# Fitting a nanobody to an arginine-rich surface

Arginine is an awkward thing to bind. Its charged tip is comfortable in water, its flat face and hydrocarbon stem can stack against other groups, and the whole side chain is flexible. Our target, an OmpA-like domain-containing protein from Rhodocyclales, presents several arginines mixed with nonpolar residues on a largely helical site.

Target sequence: MGRIQLDQLANRIRELNLNVVLAVGHTDRLGSNAYNQRLSERRVAAVKSYLVSQGVEAGRIYTEGRGESQPLTGTACDAIVNRAELIACLQPDRRVEVIALR

Starting nanobody (VHH): QVQLQESGGGSVQAGGSLRLSCVASGSISSFDYMDWYRQAPGKQRELVAGISSGGDTDYGDFVKGRFTISRDNAKNTVYLQMDSLKPEDTAVYYCAALDAFSPDRDNQYWGHGTQVTVSS

A model of the two together, with the target as the first chain:
Amino acid sequence: MGRIQLDQLANRIRELNLNVVLAVGHTDRLGSNAYNQRLSERRVAAVKSYLVSQGVEAGRIYTEGRGESQPLTGTACDAIVNRAELIACLQPDRRVEVIALR
Amino acid sequence: QVQLQESGGGSVQAGGSLRLSCVASGSISSFDYMDWYRQAPGKQRELVAGISSGGDTDYGDFVKGRFTISRDNAKNTVYLQMDSLKPEDTAVYYCAALDAFSPDRDNQYWGHGTQVTVSS
């Protein structure tokens, strides 16, 4: 999720007075579990910091990193041996999901 | 594109000190995190220290207060001050940067590494 999309989300949160924002970070399976857990936590912390800078109250924003535990790609990339192609195939797993509720 | 260049590595006796530097080709204030990792032969790369754009620091458990990460935005440089060095600190040390919002690059940017060798 890019800064433009987060700007739009921040505007919606303020305009609709949304009270709860949940940001969940995810990684692909490359690297250790500990590395990926930390990476996912850092990504959602950066998302939270950015939303706060755009006027969203920090107390409304909850973050969680889930590392590599919830892949979207499943087994779709398992046959790929070229590392650059594998990294590209696993891209959907490298994501931050943001949910905003009333 | 972003390039990171480490320097300051070398050989030192146990108990000694080294200061590593990492110079970025772009402004380091544009990254959400700047980190130092290390990798010894036959081991996985592990976090040594990290610093957020807001100045919050984090350290690997093995550091136990011996290392300090800092940043100088004017010089586009991140430092790792390593004191009370031990032989087990011998490794290649890598600088890394995270842009949490880049849609085209999900992994951290990495330097080429600098060797640190600590003799008993």

The structures and outcomes here are all computed, so treat them as plausible estimates rather than measurements. Each candidate adds mutations to the parent sequence, meaning the best design so far. Numbering runs sequentially along each chain and follows no antibody scheme.

## The CDR1 and CDR3 loops

Is the predicted effect of D35L + F101L on affinity enhancing, neutral or detrimental?

Result: Strongly detrimental. In the parent sequence, binder D35 in CDR1 forms a salt bridge with target R42, while binder F101 in CDR3 nestles among target R3, L6, A46, V47 and Y50. The candidate cannot be placed reliably on the target, and neither mutation can be blamed alone.

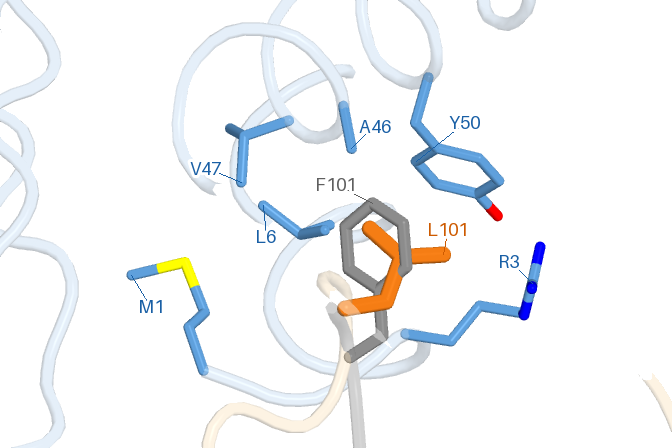
F101L, with the old side chain in gray, the new one in orange, and target residues including L6, V47 and Y50 in blue. Only one of the repeated predictions is pictured each time, with dashes for its possible hydrogen bonds; the text counts only contacts that most of the models share.

In which direction, if any, does D106Q move predicted binding?

Result: Upward, and this becomes the parent sequence. The CDR3 aspartate only grazes target R94, and glutamine grazes I87 and R94. The benefit may be indirect: binder D35 gains a salt bridge and Y37 a hydrogen bond to target R38, while binder R105 settles against target R94.

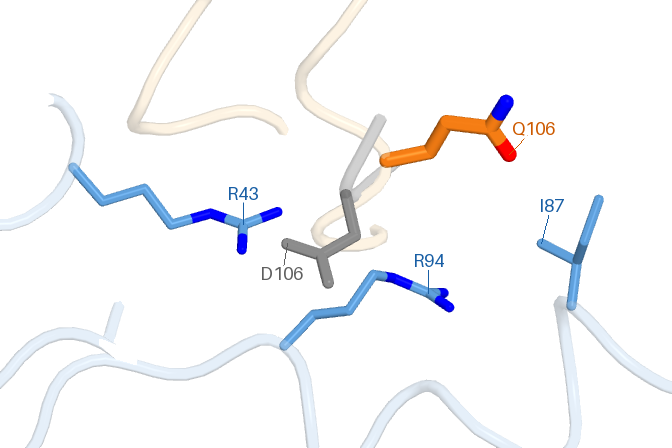
D106Q beside target R43, I87 and R94.

Does R105Y + N107G favour or disfavour modelled binding?

Result: It favours binding, and both mutations carry forward. Binder R105 lies against target Q91 and R94, with a backbone hydrogen bond to R94. Tyrosine instead rests on target R43, R94, R95 and V96, hydrogen bonding to the M1 backbone and, through its own backbone, to R43. Glycine gives up binder N107's hydrogen bond to target R43. This candidate cannot separate their contributions.

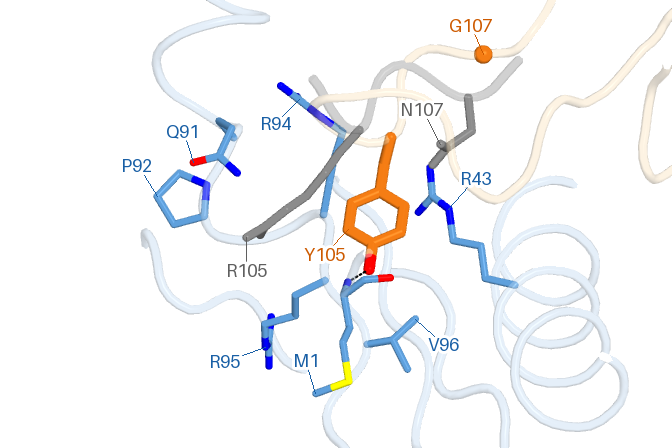
R105Y + N107G with target M1, R43, Q91 and R94 to V96.

How should we classify A100V's expected effect on affinity?

Result: Neutral, so the parent sequence stays. The binder's alanine just brushes target A46, whereas valine sits against R43 and A46. Extra contact need not bring a benefit.

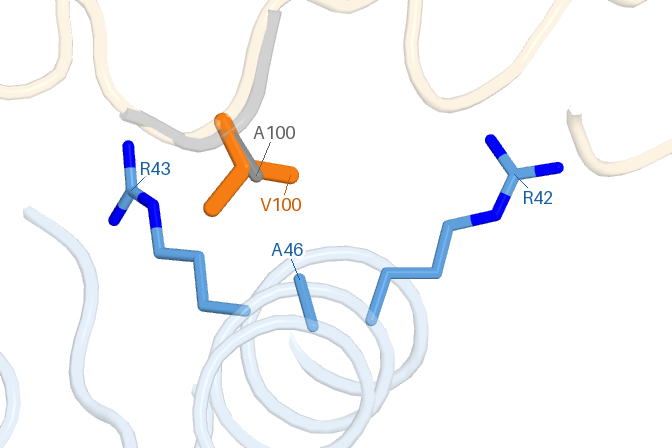
A100V near target R42, R43 and A46.

Which way, if at all, does F101Q shift computed binding?

Result: Sharply downward. Glutamine hydrogen bonds to target R3 and still meets L6 and Y50, but loses the ring's packing with A46 and V47. A polar amide probably suits this largely nonpolar patch poorly.

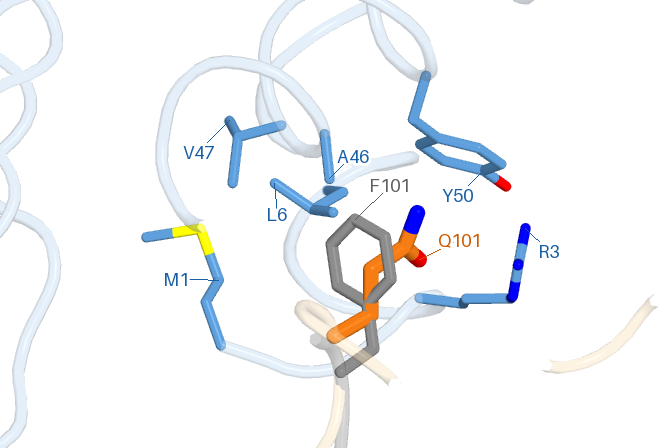
F101Q among target R3, L6, A46, V47 and Y50.

Is F101G predicted to favour or disfavour binding?

Result: It strongly disfavours binding. Without a side chain, the residue leaves that patch uncovered and merely skims target M1 and G2. Glycine may also loosen the loop.

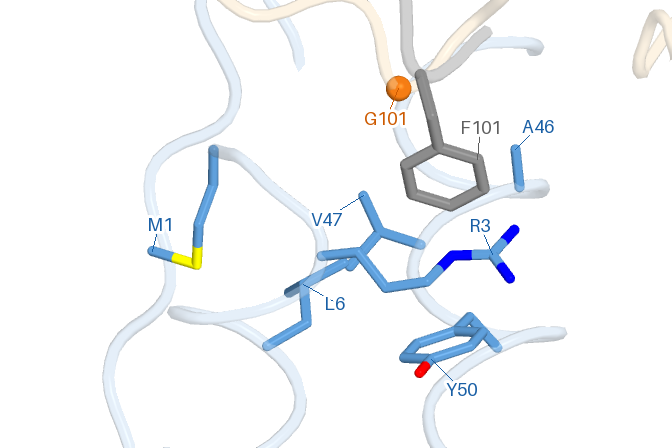
F101G with target R3, L6, A46, V47 and Y50.

Is Y105R enhancing, neutral or detrimental for modelled affinity?

Result: Detrimental. The tyrosine's hydrogen bonds and packing give way to faint contact with target I87 and R94. Because binder G107 remains, this reversal isolates an advantage for tyrosine over arginine, perhaps because the target's arginines repel another positive charge.

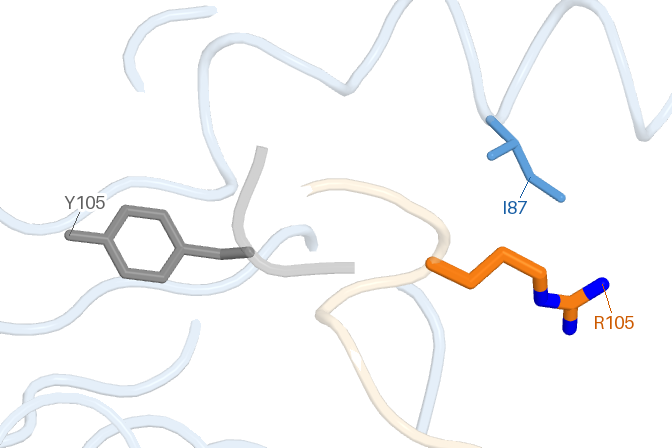
Y105R near target I87, with the old binder laid onto the new pose.

## Facing the target helix around R38 and R42

In which direction, if any, is D35A expected to move binding?

Result: Steeply downward. Alanine removes the binder carboxylate that bridges to target R38 and R42, and no dependable bound arrangement emerges. Both candidates lacking D35 behave this way, suggesting that its charge anchors the nanobody.

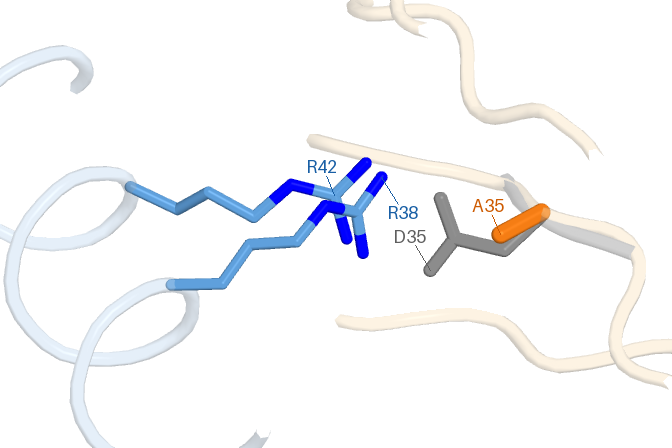
D35A beside target R38 and R42, with the variant laid onto the earlier design's pose.

Does Y33A favour or disfavour predicted binding?

Result: It heavily disfavours binding. Both side chains at this CDR1 position touch target R42, so the contacts offer little explanation, although binder Y105 slips off target R94. A ring plausibly covers arginine better than a methyl group does.

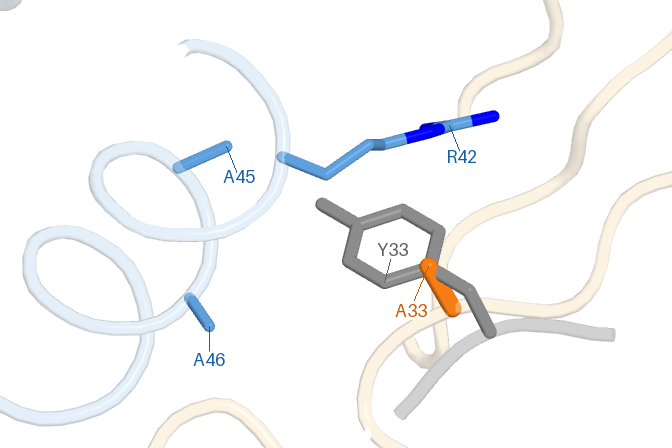
Y33A with target R42, A45 and A46.

How does D58V rate for computed affinity: enhancing, neutral or detrimental?

Result: Neutral, and it is not kept. This CDR2 position trades its salt bridge with target R38 for a glancing contact with R42, and binder D35 also loses its bridge to target R38. Those pairings appear dispensable here.

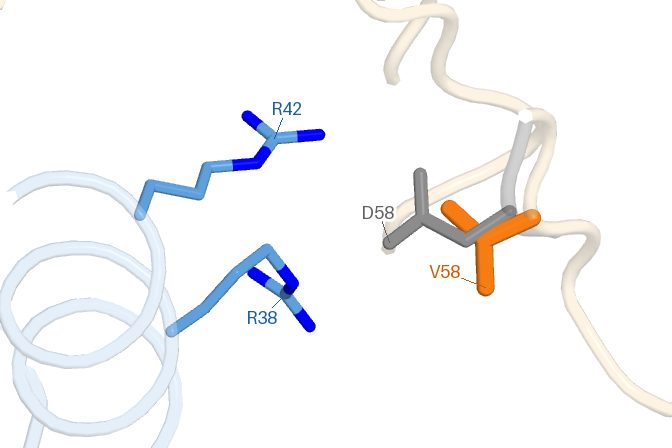
D58V beside target R38 and R42.

## Across the target's arginines

Does Y105Q move predicted binding up, down or neither?

Result: Neither, so tyrosine stays. Glutamine loses the contacts with target M1, R95 and V96, but still lies against R43 and R94, keeps the backbone hydrogen bond to R43 and adds one from its side chain. An uncharged polar residue seems able to replace the ring.

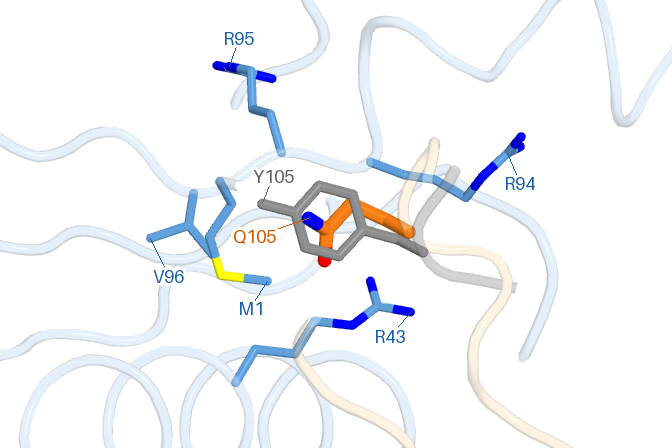
Y105Q with target M1, R43, R94, R95 and V96.

Is G50E + D104E expected to favour or disfavour binding?

Result: It greatly disfavours binding. In CDR2, binder G50 hardly reaches target R38 and R42. Glutamate forms salt bridges with both, but binder D35 and Y37 lose their bonds to target R38. In CDR3, binder D104 touches target Q91 and holds R94 by a salt bridge and a backbone hydrogen bond, while its replacement finds no stable partner. Either mutation could be responsible.

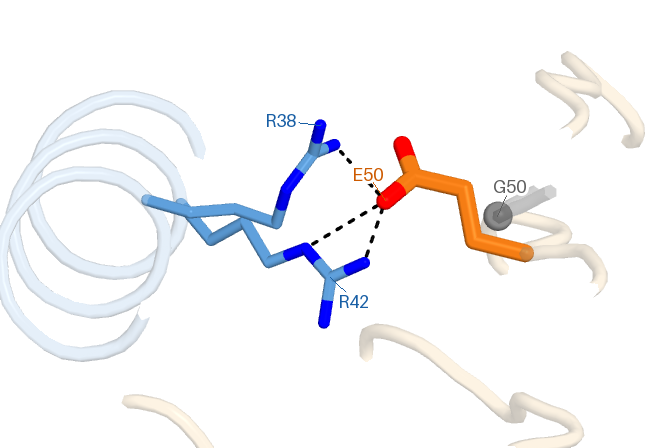
G50E facing target R38 and R42.

Is D58E's modelled effect on affinity enhancing, neutral or detrimental?

Result: Enhancing, and it joins the parent sequence. The binder's aspartate pairs with target R38, whereas glutamate pairs with R38 and R42, although binder D35 lets go of target R38. Since valine was tolerated, the gain probably comes from a longer side chain placing the charge more usefully.

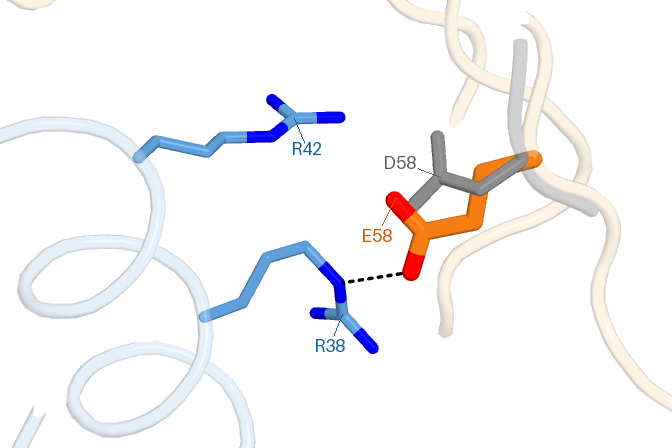
D58E beside target R38 and R42.

## CDR3 contacts and the CDR1 edge

With binder E58 in place, which way does F101Q shift predicted binding, if at all?

Result: Sharply downward again. The ring's close fit gives way to weak touches on target M1, G2, R3, L6, A46 and V47. The new charge pairing in CDR2 apparently cannot compensate for lost nonpolar packing.

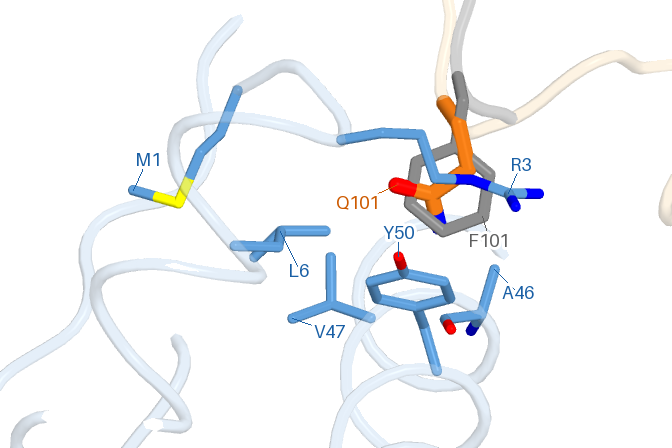
F101Q among target M1, R3, L6, A46, V47 and Y50.

Does D104W favour or disfavour computed binding?

Result: It strongly disfavours binding. Tryptophan loses the aspartate's hold on target Q91 and R94 and makes no lasting contact of its own. Neighbouring binder Y105 also loses target M1 and R43, suggesting a wider disturbance of the loop.

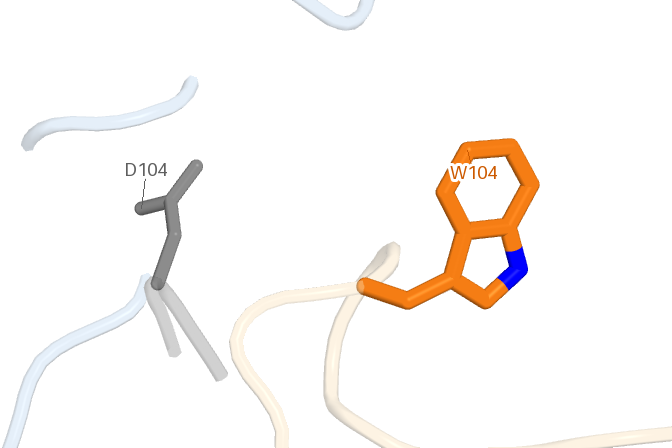
D104W, with the old binder laid onto the new pose and no target residue close enough to draw.

How should we classify the predicted effect of Y105K on affinity?

Result: Detrimental. Lysine exchanges the tyrosine's network for a light touch on target R94, and binder D104 loses its salt bridge to that arginine. Arginine and lysine both fare worse here while glutamine does not, which points to positive charge as the likely problem.

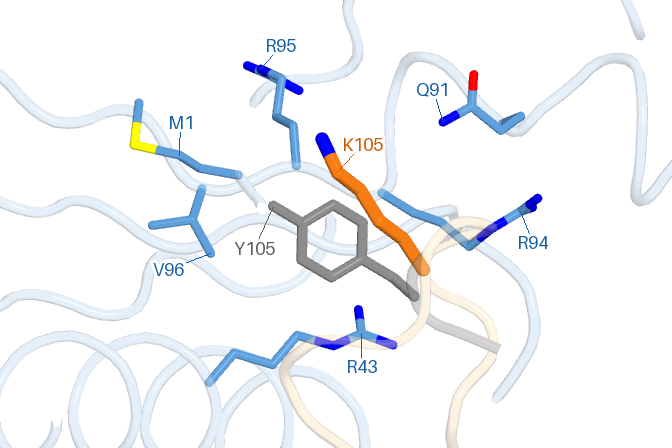
Y105K with target M1, R43, Q91 and R94 to V96.

In which direction, if any, does Y33W move modelled binding?

Result: There is no clear change, and the parent sequence stands. Tryptophan leans on target R42 as tyrosine does, consistent with a preference for a ring. Binder D104 loses its contacts with target Q91 and R94, perhaps offset by binder L98 and A100 meeting target R43 and binder Y105 hydrogen bonding to target D28.

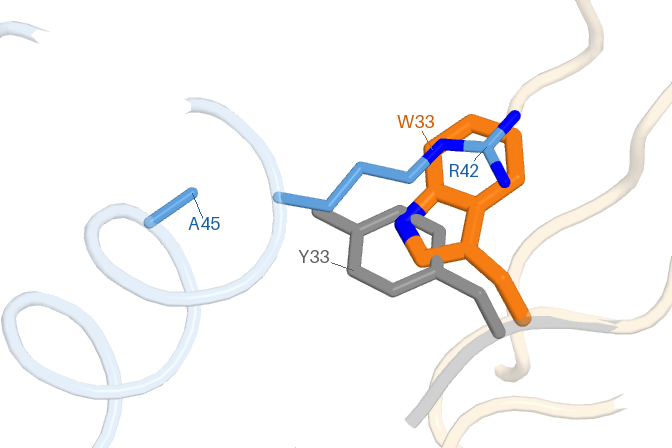
Y33W beside target R42 and A45.

## The whole interface

The best design carries D58E + R105Y + D106Q + N107G. It is predicted to bind far better than the starting nanobody, with a confidently modelled interface.

Final sequence: QVQLQESGGGSVQAGGSLRLSCVASGSISSFDYMDWYRQAPGKQRELVAGISSGGDTEYGDFVKGRFTISRDNAKNTVYLQMDSLKPEDTAVYYCAALDAFSPDYQGQYWGHGTQVTVSS

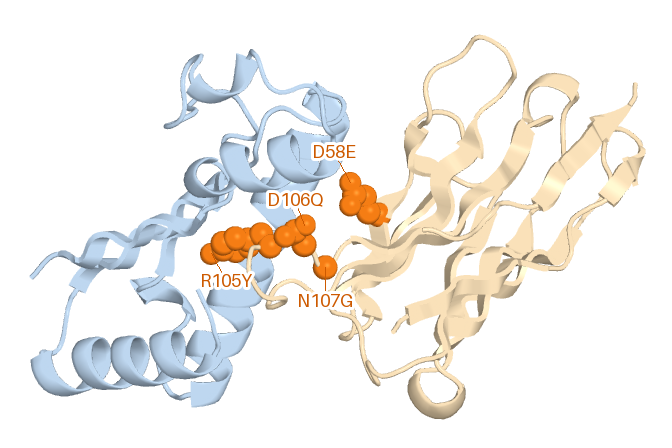
The final complex, with the target in pale blue, the binder in pale orange and the side chains that differ from the start as orange spheres.

The predictions favour well-placed acids opposite this target's arginines: binder D35 at target R42, binder E58 at target R38 and R42, and binder D104 at target R94, though that aspartate may matter as much for loop shape. They also favour phenylalanine at binder position 101 for the nonpolar patch, an aromatic ring at 33, and uncharged tyrosine or glutamine at 105, alongside Q106 and G107. Binder Y37, L47, L98, Q108 and W110 add packing around target Y35, R38, L39 and R42, but remain untested.

The changes to avoid, by these predictions, are positive charge at binder position 105, glutamine or glycine at 101, alanine at 33 or 35, and a bulky replacement at 104. An added salt bridge is no guarantee of improvement, so judge it together with the contacts lost around it.